Student: The target is aminoglycoside N(6')-acetyltransferase type 1 from Pseudovibrio: MSEAQSITVRMRALTVSDMPLLHEWLNQPHLRPFYEREPSTLKQVTERYACRISSNHPTNCLIAELNGAPFGYLQWYLNRAFPEYGTDTIGITAGVSFDYYIGDPASLGQQLGSVMLNAAVEHVKPLVCAEDQFFCVGHRPENASALHCSQHAGFRYCKDFTEDGLPHELYVRDEKT

The starting design is a 63-residue minibinder: MVEKTLTLPQKIPAEELAQELLEATEDVDDDEEIKQVFEKVAQAFPENPGEETVEVTLNLTIN

Computed backbone of the complex, before any changes:
């Protein structure tokens, strides 16, 4: 008699030991057009992320794991911690913004973007005050895969915005009670 | 080939550990060698960090 297999999704803090993993992911062909335009060295990746793993940095960096296997990266921050973005760009001062990607190419096409977003919302909810339980993610309009993941994770279109001269669509998920 | 020994507090903050690793590998160019350093140092830390230090000896290829 076989036992039922359990599936565990975990969001955990980024650590120094993860730098080789981020280096591998950010040099993957599916990510380079969006996040790393040039091949990066391990030292360059480590330098970029070293300050973000400090307890004092307003950006919170997470690794997403499926049954203990890392598959993605997500960062979150309070919109008020970055007023040029939260207030001036998206016009939503109370709330949380996500930026994320699927790192492992074997995990592409498996709806893991929406799995990660759901896990991230549940991870963040106990860490922020009630007025901030409003979750935001921005996408380029041509990124159909990211739009589908957001919709499947219960995010809905909110508005268009411009960042760095490029059109974006803001998707939101309201978890305020 | 250069030998370096790192003596690190078991409770070292993560940003300080990253800086120690960057300094220790300053003259190393090979990403695979740097990855092996990160892995070796990570493996030296106990699961339950205490007030003591850990010592890690590195043998590095310098360009």
């Amino acid at each position: 008699m076989s036992e039922a297999q359990s599936i565990t999704v975990r969001m955990r803090a980024l650590t120094v030991s993860d730098m080789p993993l981020l280096h591998e992911w950010l040099n993957q062909p599916h990510l380079r057009p969006f996040y790393e335009r040039e091949p990066s060295t391990l030292k360059q990746v480590t330098e970029r992320y070293a300050c973000r793993i400090s307890s004092n940095h307003p950006t919170n960096c997470l690794i997403a794991e499926l049954n203990g296997a890392p598959f993605g990266y997500l960062q979150w921050y309070l919109n008020r911690a970055f007023p040029e973005y939260g207030t001036d760009t998206i016009g939503i001062t109370a709330g949380v913004s996500f930026d994320y990607y699927i790192g492992d190419p074997a995990s592409l096409g498996q709806q893991l973007g929406s799995v990660m977003l759901n896990a991230a919302v549940e991870h963040v909810k106990p860490l922020v005050c009630a007025e901030d339980q409003f979750f935001c993610v921005g996408h380029r309009p041509e990124n159909a895969s990211a739009l589908h993941c957001s919709q499947h994770a219960g995010f809905r279109y909110c508005k268009d915005f411009t960042e760095d001269g490029l059109p974006h669509e803001l998707y939101v998920r309201d978890e305020k009670t | 080939m250069v030998e370096k020994t790192l003596t690190l507090p078991q409770k070292i903050p993560a940003e300080e550990l990253a800086q120690e690793l960057l300094e220790a590998t300053e003259d190393v160019d090979d990403d695979e060698e740097i990855k092996q350093v990160f892995e070796k140092v990570a493996q030296a830390f106990p699961e339950n960090p205490g007030e003591e230090t850990v010592e890690v000896t590195l043998n590095l290829t310098i360009n």

How does it sit?

Tutor: Two binder helices lie against a mostly helical patch. The first runs past target Val16, Ile53 and Ala50 toward Lys43, which hydrogen-bonds to the binder's backbone at Thr25, Glu26 and Val28. The second covers target Pro20, His23 and Leu42. All structures and outcomes here are computed, not measured.

Student: Binder Val28, in the loop between the helices, offers its backbone to target Lys43. Is Val28 to Asp a gain or a loss?

Tutor: A large predicted loss, with no reliable pose. An acid near lysine sounds attractive, but the existing bond uses the backbone, and valine may help hold the loop in shape.

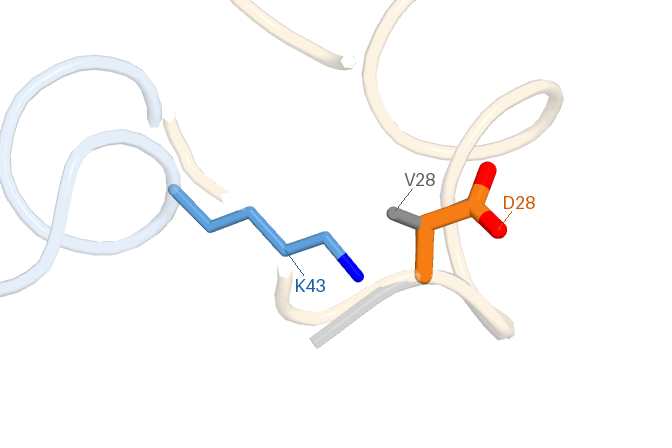
Val28 to Asp near target Lys43, with the old side chain gray, the new one orange and target residues blue. Throughout, dashed lines are the polar contacts of just the one model drawn; the text counts only contacts that most of the models share.

Student: Binder Leu22 rests against target Lys43, Thr46 and Glu47. Is Leu22 to Phe tighter or looser than the parent, our best design so far?

Tutor: Much looser, by prediction, and the binder cannot be placed confidently. A rigid ring may not fit where leucine does.

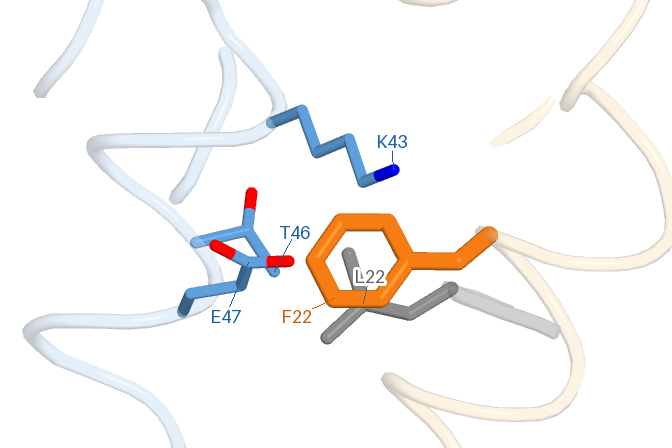
Leu22 to Phe beside target Lys43, Thr46 and Glu47.

Student: Binder Leu17 touches target Val16. Would Leu17 to Val be preferred?

Tutor: No, the parent is predicted to bind far better. The variant has no dependable pose. Valine is shorter and less suited to helices, and either could matter.

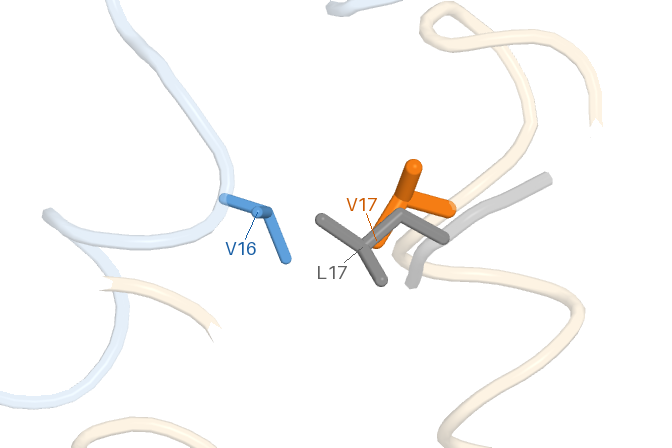
Leu17 to Val beside target Val16.

Student: Suppose we combine Ala14 to Trp with Thr25 to Trp. Ala14 touches target Ile53, and Thr25's backbone bonds to target Lys43.

Tutor: Binding is expected to weaken sharply, and no convincing complex emerges. Crowding is plausible, but neither tryptophan can be blamed individually.

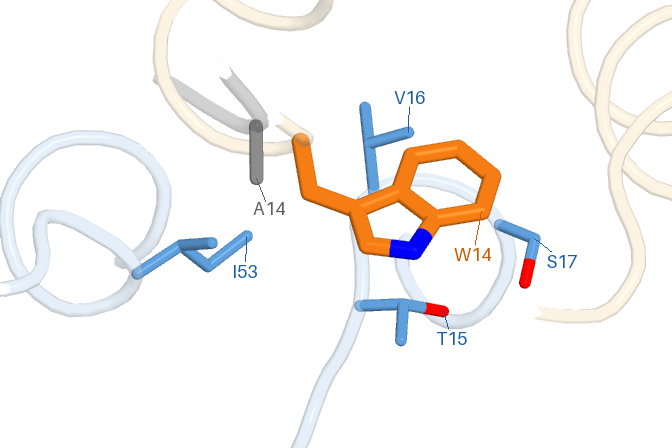
Ala14 to Trp near target Thr15, Val16, Ser17 and Ile53.

Student: Binder Glu15 lies against target Ala50, Cys51 and Ser54. Gain or loss for Glu15 to Lys?

Tutor: A large computed loss, leaving the pose uncertain. Reversing the charge may be unwelcome, although those target neighbours are uncharged.

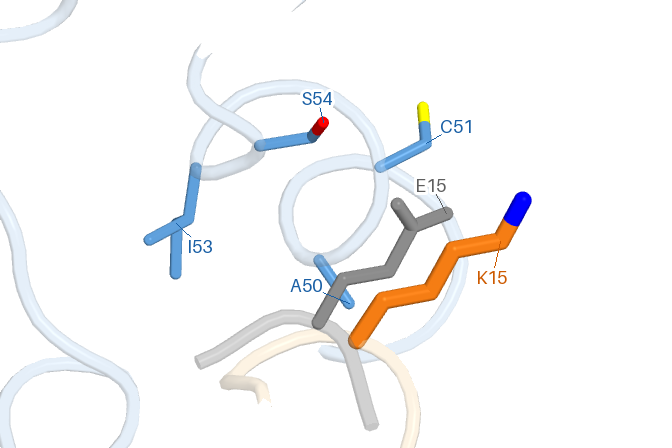
Glu15 to Lys near target Ala50, Cys51, Ile53 and Ser54.

Student: And Glu15 to Asn, at that same spot: tighter or looser?

Tutor: Much looser in the model. Asparagine keeps target Ser54 but loses Ala50 and Cys51, while binder Phe38 picks up target Leu42. Since lysine also fares poorly, glutamate's reach and charge may both count.

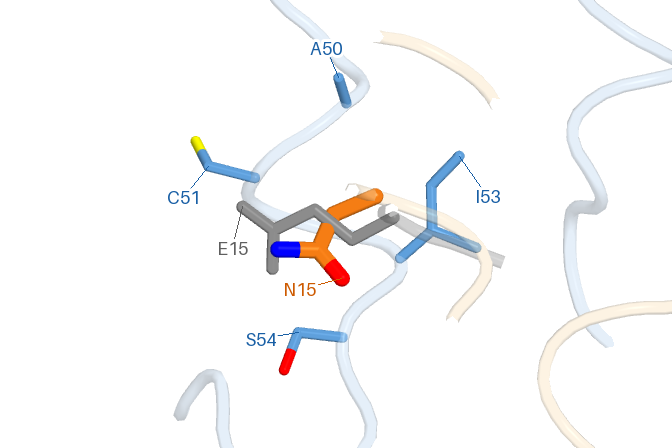
Glu15 to Asn near target Ala50, Cys51, Ile53 and Ser54.

Student: Would Ala14 to Tyr, replacing the methyl group against target Ile53, be preferred?

Tutor: No, the predictions strongly favor the parent. Tyrosine keeps Ile53, touches target Val16 and hydrogen-bonds to its backbone, but binder Glu15 loses target Ala50 and Cys51. The ring may win its contacts by displacing its neighbour.

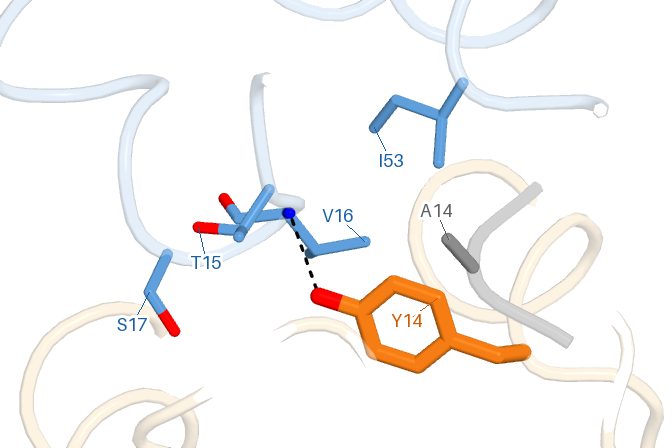
Ala14 to Tyr near target Thr15, Val16, Ser17 and Ile53.

Student: Suppose we pair Glu15 to Arg with Asp31 to Asn. Besides Glu15's contacts around target Cys51, binder Asp31 meets target His23, Thr41 and Leu42, bonding to Leu42's backbone.

Tutor: Predicted binding falls steeply, with no trustworthy pose. Both acids may matter, but this step cannot separate them.

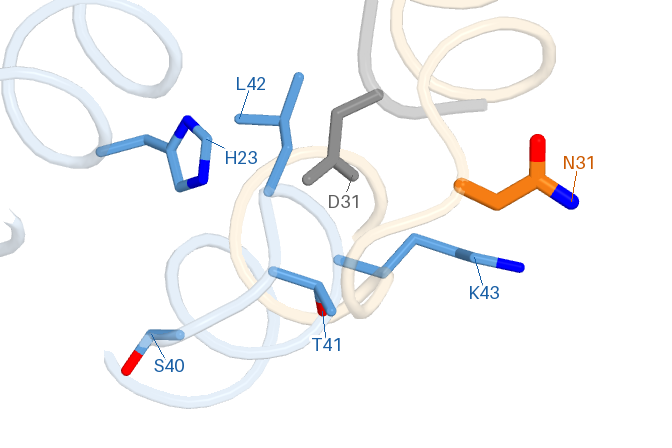
Asp31 to Asn, overlaid on the parent's pose, near target His23, Thr41, Leu42 and Lys43.

Student: Back to Leu22, against target Lys43, Thr46 and Glu47. Gain or loss for Leu22 to Asn?

Tutor: A large predicted loss, again without a settled pose. Together with phenylalanine, this suggests the site needs leucine's shape as well as its nonpolar character against those side chains' carbon atoms.

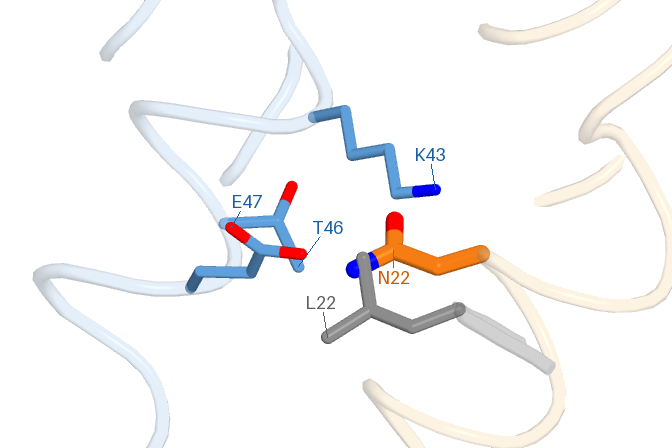
Leu22 to Asn beside target Lys43, Thr46 and Glu47.

Student: Is Ala14 to Gln, at the contact with target Ile53, tighter or looser?

Tutor: Tighter, by prediction, so it becomes the parent. Glutamine touches target Thr15, Val16 and Ile53 and hydrogen-bonds to Val16's backbone. Tyrosine bonds there too, so the likely advantage is a slender, flexible side chain that leaves binder Glu15 undisturbed.

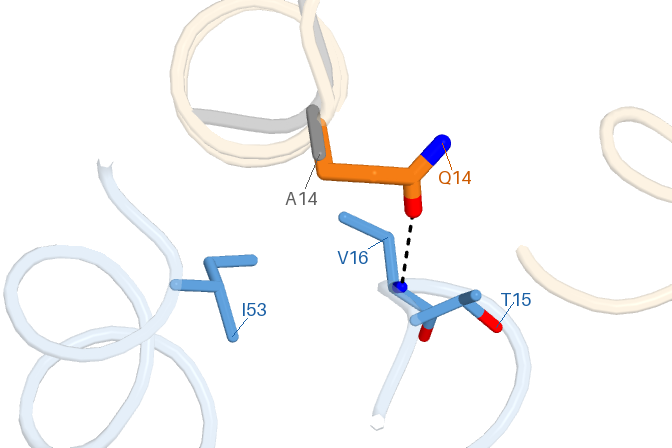
Ala14 to Gln beside target Thr15, Val16 and Ile53.

Student: Would Ile34 to Val with Glu51 to Ala be preferred? Binder Ile34 sits against target Leu42 and Lys43, while binder Glu51, in a loop, has no lasting target contact.

Tutor: Yes, the pair is predicted to bind better, and both carry forward. Valine keeps isoleucine's partners, Ala51 stays off the interface, and binder Phe38 trades target Val16 for Leu42. The smaller side chain may let the helix settle differently, but neither replacement can take the credit alone.

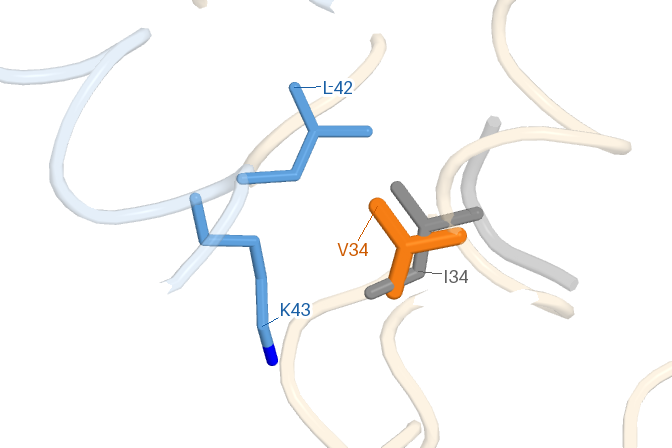
Ile34 to Val beside target Leu42 and Lys43.

Student: Binder Pro46, in the second helix, has no steady contact with the target. What would Pro46 to Lys do?

Tutor: Computed binding improves, making this the new parent. Lysine has no steady contact either, but binder Phe38 regains target Val16. Removing proline may regularize the helix, an indirect effect the contacts cannot establish.

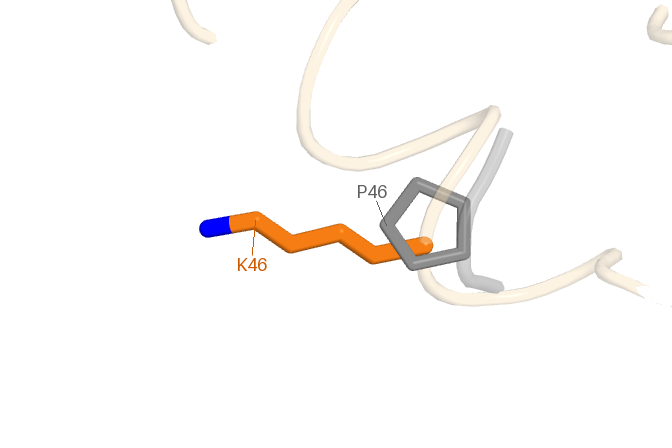
Pro46 to Lys, with no target residue close enough to draw.

Student: Binder Thr7 lies in the first strand, off the interface. Gain or loss for Thr7 to His?

Tutor: No real change is predicted, so the parent stays. Histidine also remains clear of the target, which probably explains the indifference.

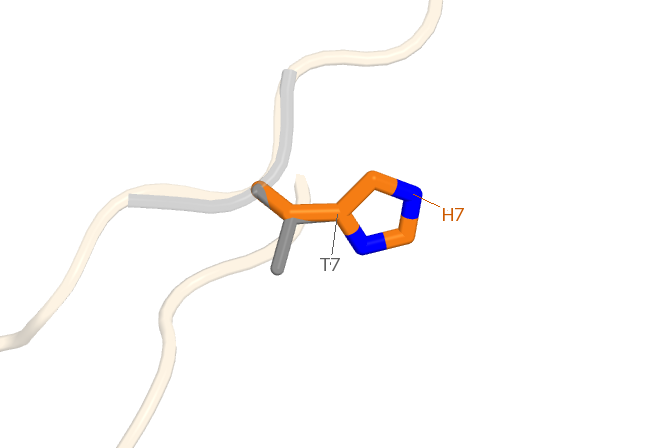
Thr7 to His, with no target residue near enough to show.

Student: Binder Val34 touches target Leu42 and Lys43. Is Val34 to Phe tighter or looser?

Tutor: Much looser in the model. Phenylalanine keeps both partners, but binder Leu22 loses target Lys43 and binder Glu15 loses target Ala50. Where isoleucine and valine fit, a ring may wedge the first helix away.

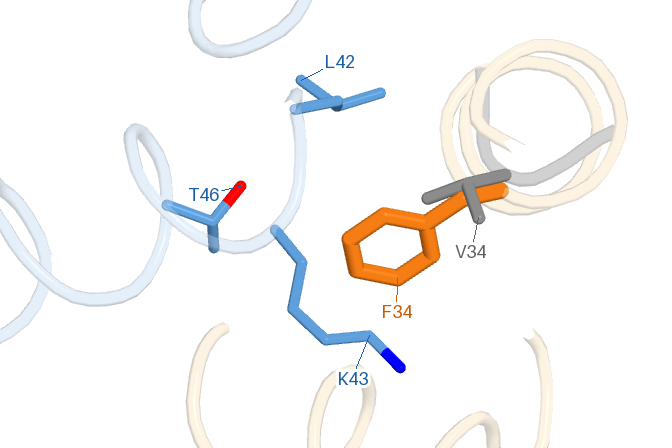
Val34 to Phe beside target Leu42, Lys43 and Thr46.

Student: Would Leu21 to Ile with Asn59 to Gln be preferred? Binder Leu21 only grazes target Val16, and Asn59, in the second strand, makes no persistent contact.

Tutor: No, the parent is expected to bind far better, and the variant's placement is unresolved. Such sparse contacts don't explain that. Either replacement might disturb the binder's own packing.

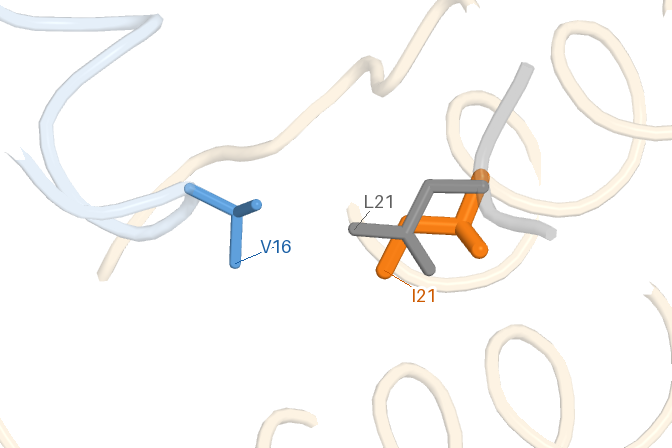
Leu21 to Ile near target Val16.

Student: Suppose we make Glu47 to Asp in the binder's second helix, where glutamate has no regular target partner.

Tutor: Little change is predicted, and the parent stays. Aspartate keeps the charge and likewise finds no partner.

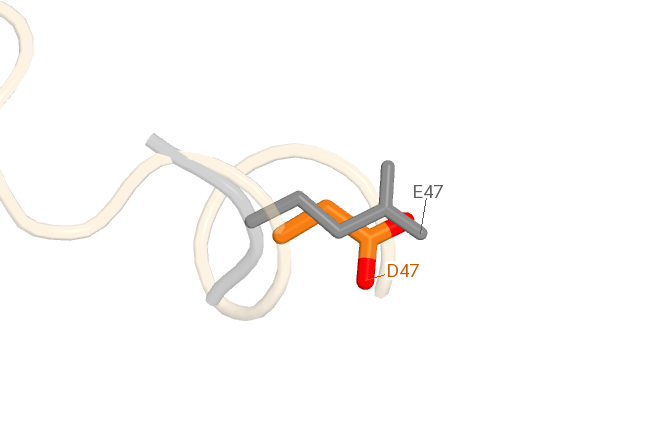
Binder Glu47 to Asp, with no target residue close enough to draw.

Student: Which design comes out best overall?

Tutor: The one carrying Ala14 to Gln, Ile34 to Val, Pro46 to Lys and Glu51 to Ala. Its modelled interface is confident, and it is predicted to bind far better than the start: MVEKTLTLPQKIPQEELAQELLEATEDVDDDEEVKQVFEKVAQAFKENPGAETVEVTLNLTIN

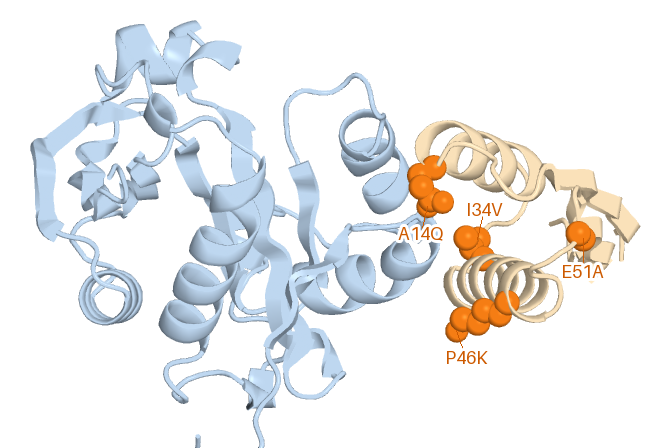
The final complex, with the target pale blue, the binder pale orange and side chains that differ from the start as orange spheres.

Student: So what does this target want from a binder?

Tutor: On the first helix, the predictions favor a slender polar Gln14 reaching the backbone of target Val16, and Glu15 lying along target Ala50 and Cys51 and bonding to Ser54. They favor leucine at 17, against target Val16, and at 22, against target Lys43, Thr46 and Glu47. The binder's backbone at 25, 26 and 28 should stay available to target Lys43.

On the second helix, the favored design has Asp31 bonding to target His23 and the backbone of Leu42, a modest aliphatic residue at 34, and lysine rather than proline at 46. Binder Phe38 spans target Val16, Met19, Pro20, Leu42 and Thr46, though no step replaces it.

The predictions argue against aromatic rings at binder positions 14, 22 and 34, a basic or shortened side chain at 15, valine at 17, asparagine at 22 and aspartate at 28. They favor new contacts that leave the neighbouring ones intact.